# Fitting a nanobody to the Pam3 gp18 surface

This site asks a binder to cover hydrophobic side chains on a set of β-strands while also dealing with glutamates in the neighbouring loops. Covering nonpolar surface is generally favourable, but taking water away from a carboxylate is costly unless something replaces its hydrogen bonds. The target is the cyanophage baseplate Pam3 plug gp18 domain-containing protein, possibly just one domain of it, and the binder is a nanobody (VHH). All structures and binding effects here come from computation, not experiment.

Target sequence: MNLQEIPLTPNNQHFSITLAGQLLNMRIIWRDAAGWVMDLMNSADEVLISGAPLVPGVDLLAQYKHLGIKGALVVAVENTAEQYPSKTNLGLASHLYFIPESP

Starting nanobody: EVQLVESGGGLVQPGGSLRLSCTTSTSGFIILFMGWYRQAPGKQRELVASITRDGRTRYADSMKGRFTISRDNARNTVFLEMNNLTTEDTAVYYCNAIAVSSDRRVHGYWGQGTQVTVSS

In silico complex, binder last:
Amino acid sequence: MNLQEIPLTPNNQHFSITLAGQLLNMRIIWRDAAGWVMDLMNSADEVLISGAPLVPGVDLLAQYKHLGIKGALVVAVENTAEQYPSKTNLGLASHLYFIPESP
Amino acid sequence: EVQLVESGGGLVQPGGSLRLSCTTSTSGFIILFMGWYRQAPGKQRELVASITRDGRTRYADSMKGRFTISRDNARNTVFLEMNNLTTEDTAVYYCNAIAVSSDRRVHGYWGQGTQVTVSS
């Protein structure tokens, strides 16, 4: 199975991305109490997922199967499966991956 | 599960070189990234180098220019080439892998370690 890394930087960011053939907009924002948080929007900027924290070790899309995005989004941090991405290590020592479902 | 087997450690004189190998075997896992860490007696385990699945590398500042991490995807093997070794490089070197299982959970795995000793 092919695996897609979503390149991030340790900054608030908003960009277009294709996941499993579906064009989406993704926003990653640091929020003090919650850490890094993801919003996911369709191409018309209608919100599909709001305020999902970048929790390591689990599929961020597990509760959103109704959206039809065929795959999993997982966060992994170097050296440990349980550390959260820090304010300064996002995209450096912490990584976001999309794992498509097999065809 | 992921299994990691390190090899290539040993005794070497200062200024010498060694190549460490870490071979992975997996069943039902995708390796996201791997790394080499080391621990000298009385010190904390520290990063030496890491490499992502697509080949991007990171090095601890003190290792830049002397150590090179690389991988051979066909053999599921990651290498650490260590050059210009000094006694400060004496440590147990550990291979680490971060992998995702078929149920989309992320796990960390460590090898048993291989001893590198630099002395004249």
């Amino acid at each position: 199975m092919n695996l897609q890394e979503i390149p991030l930087t340790p900054n608030n960011q908003h960009f277009s991305i294709t996941l499993a053939g579906q064009l989406l907009n993704m926003r990653i924002i640091w929020r003090d109490a919650a850490g890094w948080v993801m919003d996911l929007m369709n191409s018309a900027d209608e919100v599909l997922i709001s305020g999902a924290p970048l929790v390591p070790g689990v599929d961020l899309l597990a509760q959103y199967k109704h959206l039809g995005i065929k795959g999993a989004l997982v966060v992994a941090v170097e050296n440990t499966a349980e550390q959260y991405p820090s304010k300064t290590n996002l995209g450096l020592a912490s990584h976001l991956y999309f794992i498509p479902e097999s065809p | 599960e992921v299994q990691l087997v390190e090899s290539g450690g040993g005794l070497v004189q200062p200024g010498g070189s060694l190549r460490l190998s870490c071979t992975t075997s997996t069943s039902g896992f995708i390796i996201l990234f791997m790394g080499w860490y080391r621990q000298a007696p009385g010190k904390q385990r520290e990063l030496v180098a890491s490499i992502t699945r697509d080949g991007r590398t990171r090095y601890a500042d003190s290792m830049k220019g002397r150590f090179t991490i690389s991988r051979d995807n066909a053999r599921n093997t990651v290498f650490l080439e260590m050059n210009n070794l000094t006694t400060e490089d004496t440590a147990v070197y550990y291979c680490n892998a971060i992998a995702v299982s078929s149920d989309r959970r992320v796990h960390g795995y460590w090898g048993q370690g291989t001893q590198v000793t630099v002395s004249s």

Numbering is sequential along each chain, not an antibody scheme. Each mutant is made from, and compared with, the best design so far, called the reference. Edited residues always belong to the nanobody.

## 1. I30P and R58W

Ile30 in CDR1 rests against target Met1. Arg58 in CDR2 forms a salt bridge with target Glu78 and lies against Leu92 and Ala93. With both replaced, predicted affinity is lower. Pro30 still touches Met1, but Trp58 finds no lasting partner. Losing the salt bridge is a likely cost, though the proline may contribute.

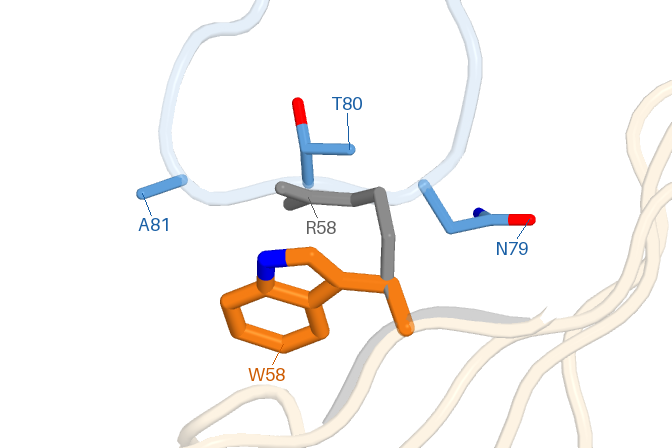
R58W near target Asn79, Thr80 and Ala81, with the old binder overlaid on the new pose; close-ups show old side chains gray, new ones orange and target residues blue. Each close-up shows one of several predicted models, with close polar atoms joined by dashes; the text goes by what most predictions agree on, which may be fewer bonds.

## 2. F33Y and V106I

Phe33 in CDR1 covers target Ala76, Val77, Glu78 and His95. Val106 in CDR3 touches target Gly57, Val74 and Ala81, with a backbone-to-backbone hydrogen bond to Gly57. The pair is predicted to be damaging. Tyr33 retains only Glu78, Ile106 loses Ala81 and the hydrogen bond, and nanobody Tyr37 leaves target Asn79. Either larger side chain may be disturbing the fit.

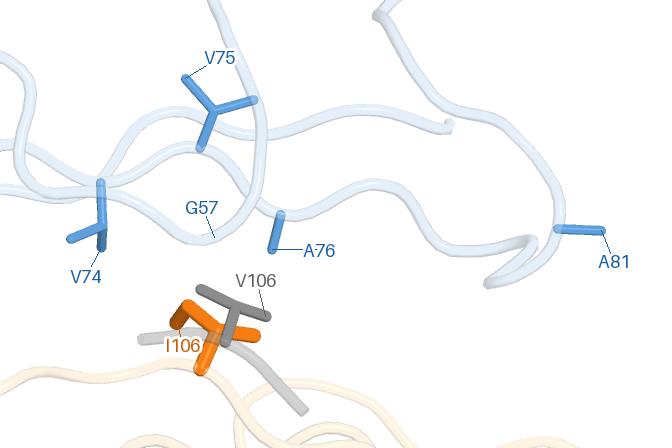
V106I beside target Gly57, Val74 and Ala81.

## 3. F33I

Now Phe33 alone changes, over the same target patch of Ala76, Val77, Glu78 and His95. Predicted affinity rises, and this mutant becomes the reference. Ile33 keeps just Glu78 and His95, so added contact cannot explain the gain. Perhaps a compact side chain lets its neighbours settle more comfortably.

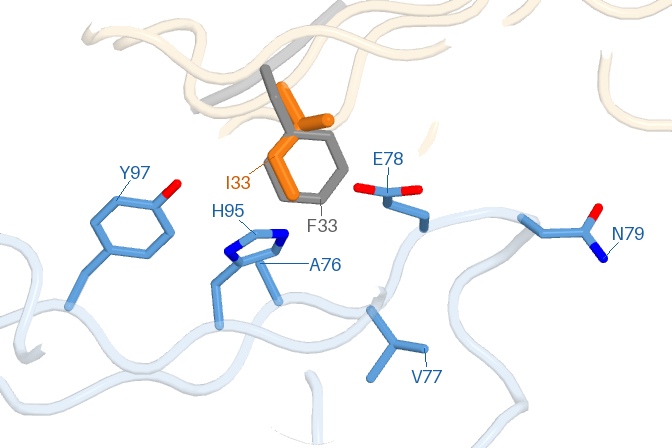
F33I facing target Ala76, Val77, Glu78 and His95.

## 4. T52S and R58M

Thr52 in CDR2 grazes target Glu5, His95 and Tyr97. Arg58 pairs with target Glu78, contacts Leu92 and Ala93, and hydrogen-bonds to the Leu92 backbone. This mutant is predicted to bind far more weakly. Ser52 only brushes Glu78 and His95, while Met58 keeps Ala93 alone. Methionine offers neither arginine's charge nor its hydrogen-bond donors, a plausible cause, although the serine's share is unknown.

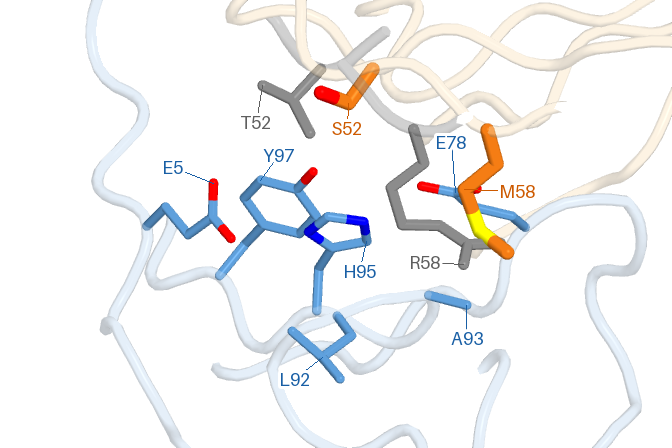
R58M and T52S with target Glu5, Glu78, Leu92, Ala93 and His95.

## 5. I30L and S50G

In this reference, Ile30 only skims target Ile99, while Ser50 in CDR2 hydrogen-bonds to target Glu78. Predicted affinity falls. Leu30 makes a faint contact with target Met1, and Gly50 has no stable contact. Position 30 is peripheral either way, so the missing serine hydroxyl seems the likelier cause.

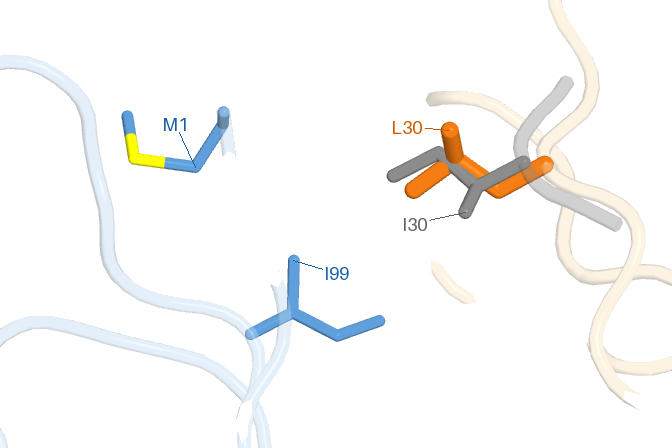
I30L with target Met1 and Ile99.

## 6. I30P, S50T and D54Y

Ile30 is near target Ile99, Ser50 bonds to target Glu78, and Asp54 in CDR2 holds a negative charge close to target Glu5. Together, the edits are predicted to be very harmful.

The new contacts look reasonable. Pro30 meets target Met1 and Leu3, Thr50 keeps the hydrogen bond while pressing on Glu78, and Tyr54 touches Glu5 and bonds to the Leu3 backbone. Nanobody Arg104 does lose target Ile99, but the contacts hardly explain so large a drop. Crowding by threonine's extra methyl is one possibility.

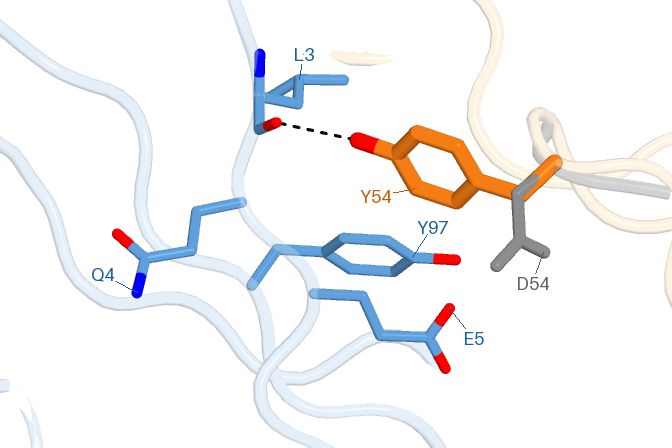
D54Y beside target Leu3, Gln4 and Glu5.

## 7. R56K

Arg56 in CDR2 forms a salt bridge with target Glu5. Lysine here is predicted to be tolerated, with essentially no change, and the reference stays as it is. Lys56 makes no persistent contact, which suggests that this bridge is worth little, as is common for ion pairs that compete with water.

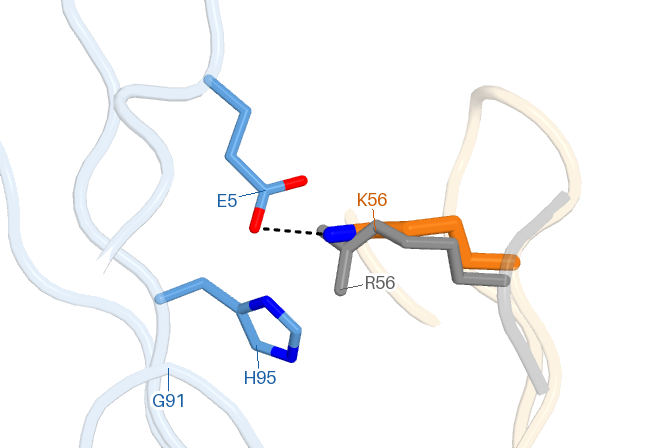
R56K with target Glu5, Gly91 and His95.

## 8. S50V

This edit changes only Ser50, the hydrogen-bond partner of target Glu78. Predicted affinity is much lower. Val50 sits against the glutamate, but its side chain cannot donate a hydrogen bond. It probably shields the carboxylate from water while giving nothing back.

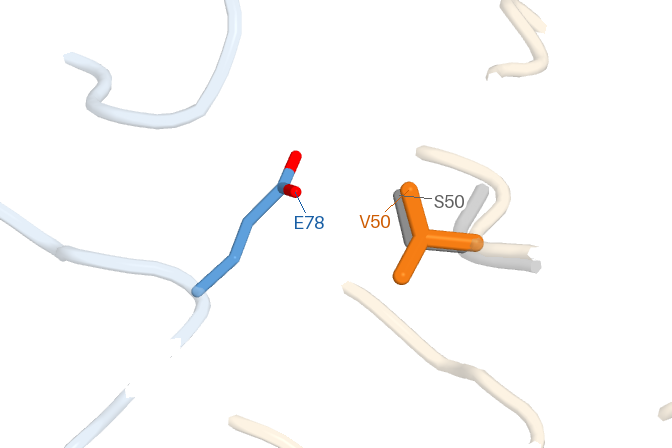
S50V next to target Glu78.

## 9. L32A and T52P

Leu32 in CDR1 lies against target Leu3 and Tyr97, and Thr52 lightly touches target Glu5, His95 and Tyr97. The combination is predicted to bind more weakly. Ala32 keeps only Tyr97, and Pro52 meets His95. Elsewhere, nanobody Ile30 gains target Asn2, but nanobody Val106 loses its backbone bond to target Gly57. Reduced hydrophobic cover or a proline-constrained loop could be responsible.

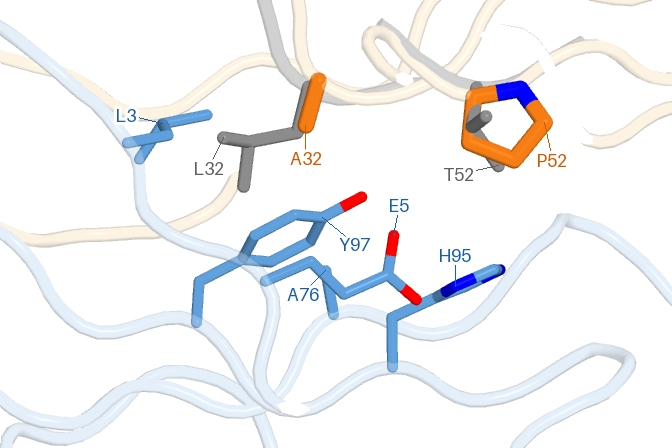
L32A and T52P with target Leu3, Glu5, His95 and Tyr97.

## 10. I33M and S50R

Ile33 contacts target Glu78 and His95, and Ser50 bonds to that same glutamate. Predicted affinity falls sharply. Met33 adds target Ala76, and Arg50 gains a salt bridge to Glu78 and a bond to the target's Leu92 backbone. However, those are also the partners of nanobody Arg58, which loses target Ala93. The arginines may be competing for one space, so a new salt bridge need not mean a better design.

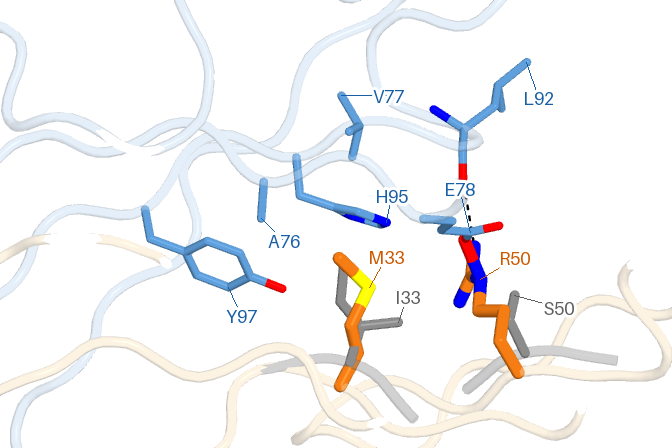
I33M and S50R with target Ala76, Glu78, Leu92 and His95.

## 11. R53K

Arg53 in CDR2 makes glancing contact with target Met1 and Leu3. The swap is predicted to be harmless but brings no gain, so it is not kept. Lys53 just reaches Leu3, and neither cation appears to do much there.

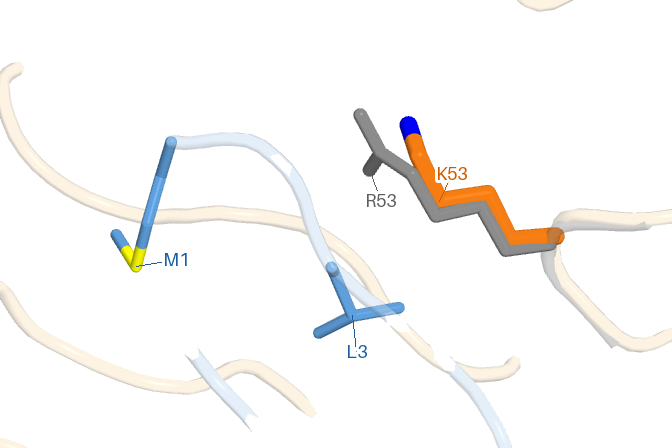
R53K near target Met1 and Leu3.

## 12. I33F and I98M

Ile33 sits on target Glu78 and His95, while Ile98 in CDR3 skims target Ala76 and Val77. Predicted affinity is about level, and the reference is unchanged. Phe33 recovers Ala76 and Val77, Met98 brushes target Val77 and Asn79, and nanobody Asn96 gains a hydrogen bond to Asn79. Since mutant 3 favours isoleucine at 33, Met98 may be offsetting the ring's return.

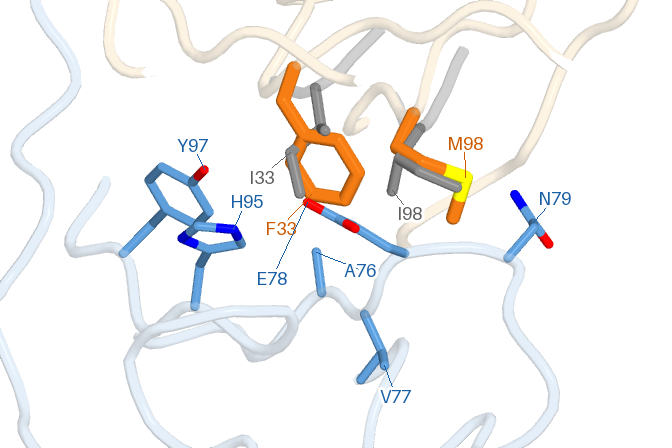
I33F and I98M with target Ala76, Val77, Glu78 and Asn79.

## 13. R53I, R56K and R104K

Arg53 grazes target Met1 and Leu3, Arg56 pairs with target Glu5, and Arg104 in CDR3 lies across target Ala72 and Ile99. This mutant is predicted to bind more tightly, and all three edits enter the reference.

Ile53 lightly touches target Leu3 and Tyr97, while both lysines preserve the arginines' contacts. Such similar contacts leave the gain unexplained. Isoleucine may suit its nonpolar surroundings better, but no single edit can take the credit.

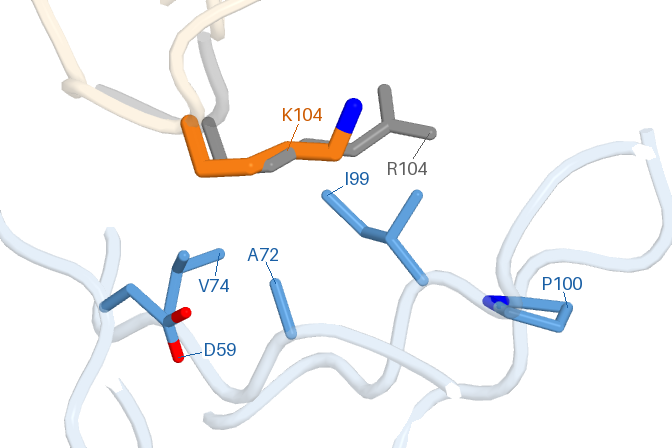
R104K with target Asp59, Ala72, Val74 and Ile99.

## 14. D54K and S101D

Asp54 still sits near target Glu5, and Ser101 in CDR3 has no regular partner. The pair is predicted to be advantageous and is carried forward.

Lys54 lies against target Leu3 and Glu5 and hydrogen-bonds to the Leu3 backbone, while Asp101 remains out of contact. Nanobody Thr52 now bonds to Glu5, as nanobody Lys56 gives up its salt bridge. In CDR3, Ile98 gains target Thr80 and Val106 loses target Ala76. Relief of charge repulsion and the new hydrogen bonds are likely reasons, though D54K is not tested alone.

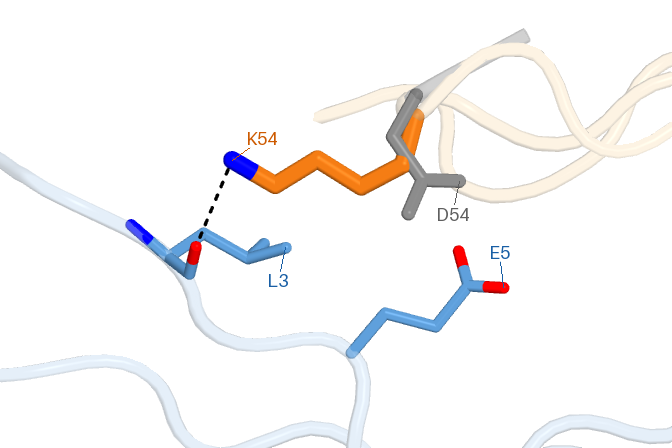
D54K beside target Leu3 and Glu5.

## 15. L32W

Leu32 rests on target Tyr97, on the face of the strands. Tryptophan here is predicted to be severely damaging. The mutant cannot be placed reliably on the target, so there are no new contacts to interpret. The indole may simply be too large for this space.

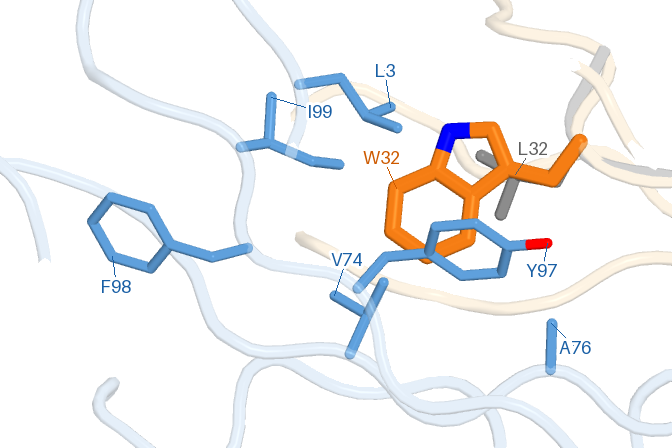
L32W overlaid on the reference pose, among target Leu3, Val74, Ala76, Tyr97 and Ile99.

## 16. G108F

Gly108 in CDR3 just reaches target Ala81. With phenylalanine, predicted affinity is lower. The ring meets target Thr80, and nanobody Ile98 gains target Glu78. In exchange, nanobody Tyr37 loses its bond to the target's Asn79 backbone, nanobody Asn96 no longer rests on Asn79, and nanobody Ile33 leaves target Ala76. The added bulk seems to disturb how this target loop is held.

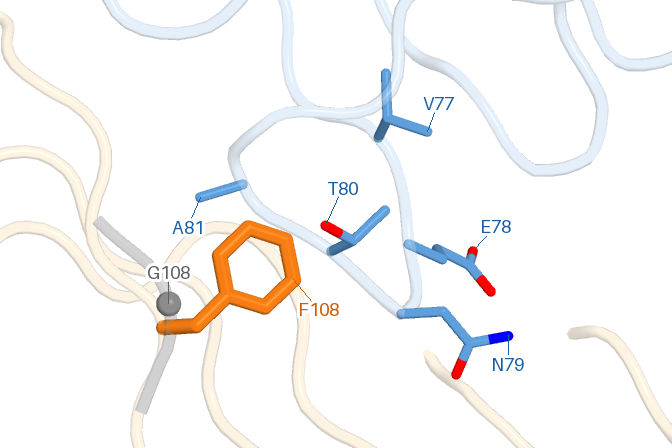
G108F alongside target Val77 through Ala81.

## 17. S50Y and I53S

Ser50 hydrogen-bonds to target Glu78, and Ile53 now sits against target Leu3. Predicted affinity falls steeply, and no trustworthy bound arrangement emerges. A tyrosine probably cannot fit where the serine does, although losing the hydrophobic side chain at 53 could also matter.

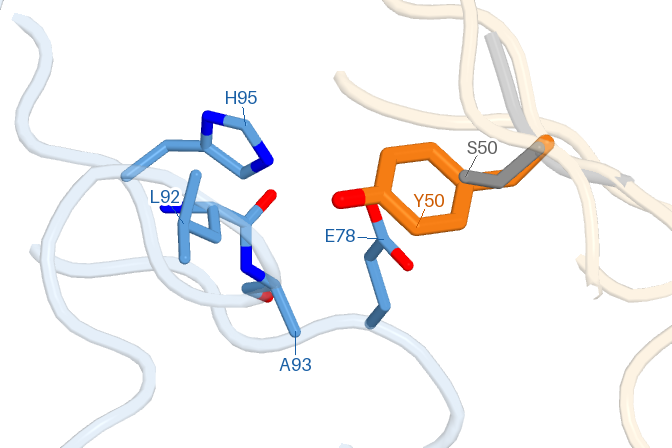
S50Y overlaid on the reference pose, with target Glu78, Leu92, Ala93 and His95.

## 18. V100F, R105K and G108R

All three sites are in CDR3. Val100 contacts target Ile99, Arg105 skims target Gly57 and Val58, and Gly108 grazes target Ala81. The set is predicted to be harmful.

Phe100 adds target Ala72 and Val74, and Lys105 stays marginal. Arg108 touches target Thr80 and bonds to the backbone of Val77 and Glu78, while nanobody Lys56 regains its bridge to target Glu5. However, nanobody Tyr37 shifts from target Asn79 to Glu78 and Thr80, and nanobody Ile33 loses target Ala76. The resemblance to mutant 16 suggests that bulk at 108 costs more than these additions return.

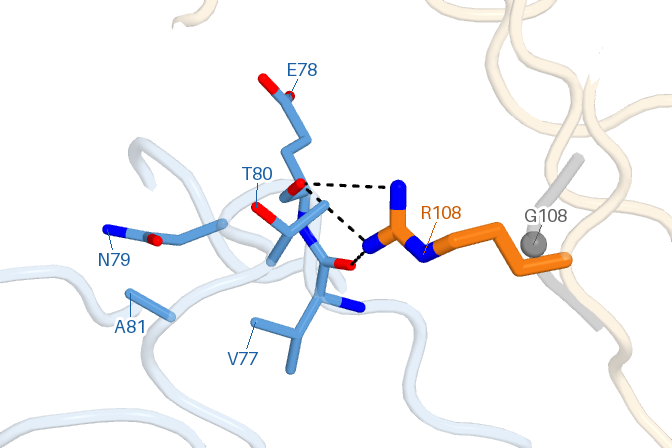
G108R with target Val77, Glu78, Asn79 and Thr80.

## 19. S50Q and G108Y

Ser50 donates its hydrogen bond to target Glu78, and Gly108 lies at the edge of target Ala81. The resulting nanobody is predicted to bind much more weakly. Gln50 touches Glu78 without bonding to it, while Tyr108 meets target Thr80 and bonds to the Val77 backbone. Nanobody Ile33 loses target Ala76 and Glu78, and nanobody Tyr37 no longer rests on target Asn79. Both edits plausibly unsettle the same target loop.

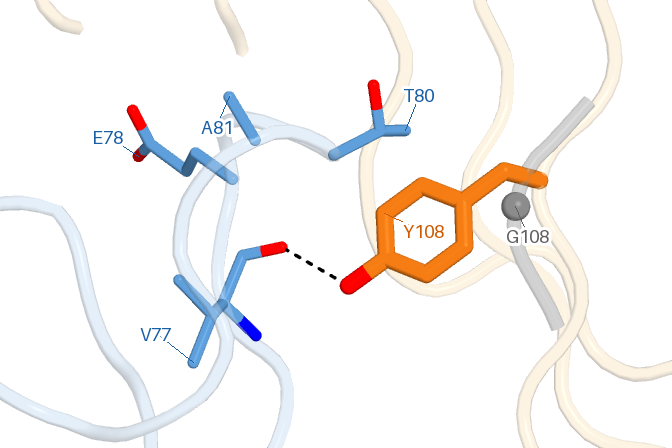
G108Y with target Val77, Glu78, Thr80 and Ala81.

## The resulting design

The best design is mutant 14, which carries F33I, R53I, D54K, R56K, S101D and R104K. Its predicted affinity is far higher than the starting nanobody's, and its interface is modelled with confidence.

Final sequence: EVQLVESGGGLVQPGGSLRLSCTTSTSGFIILIMGWYRQAPGKQRELVASITIKGKTRYADSMKGRFTISRDNARNTVFLEMNNLTTEDTAVYYCNAIAVDSDKRVHGYWGQGTQVTVSS

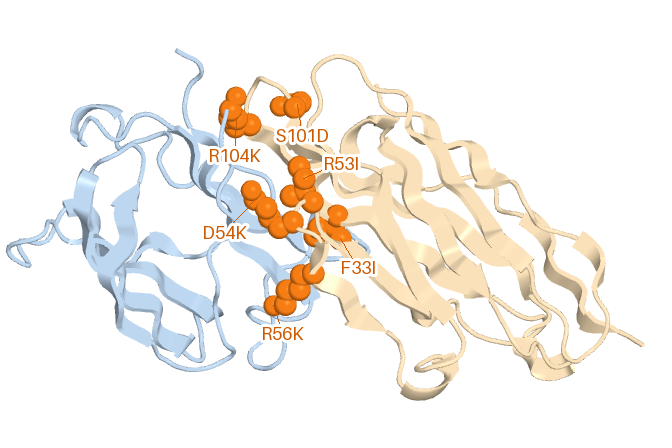
The whole final complex, with the target pale blue, the binder pale orange and side chains that differ from the start as orange spheres.

## What this target wants from a binder

Around target Glu78, the predictions favour a small hydrogen-bond donor, nanobody Ser50, together with nanobody Arg58, which supplies a salt bridge and bonds to the target's Leu92 backbone. Every mutant that changes either fares worse, though only S50V is tested alone. Near target Glu5, they favour a design with lysine in place of aspartate at nanobody position 54, and Thr52 as a hydrogen-bond partner.

Over the strands, they favour medium-sized aliphatic side chains: Leu32 on target Tyr97, Ile33 on target Ala76 and His95, Val100 on target Ile99, and Val106 on target Val74, with its backbone bond to target Gly57 intact. Nanobody Gly108 appears to leave room for Tyr37 and Asn96 to hold target Asn79. Nanobody positions 53 and 56 are more forgiving, accepting lysine for arginine.

The predictions argue against tryptophan at 32, large side chains at 108, and anything that crowds target Glu78 or removes its polar partners, even when the edit adds contacts of its own.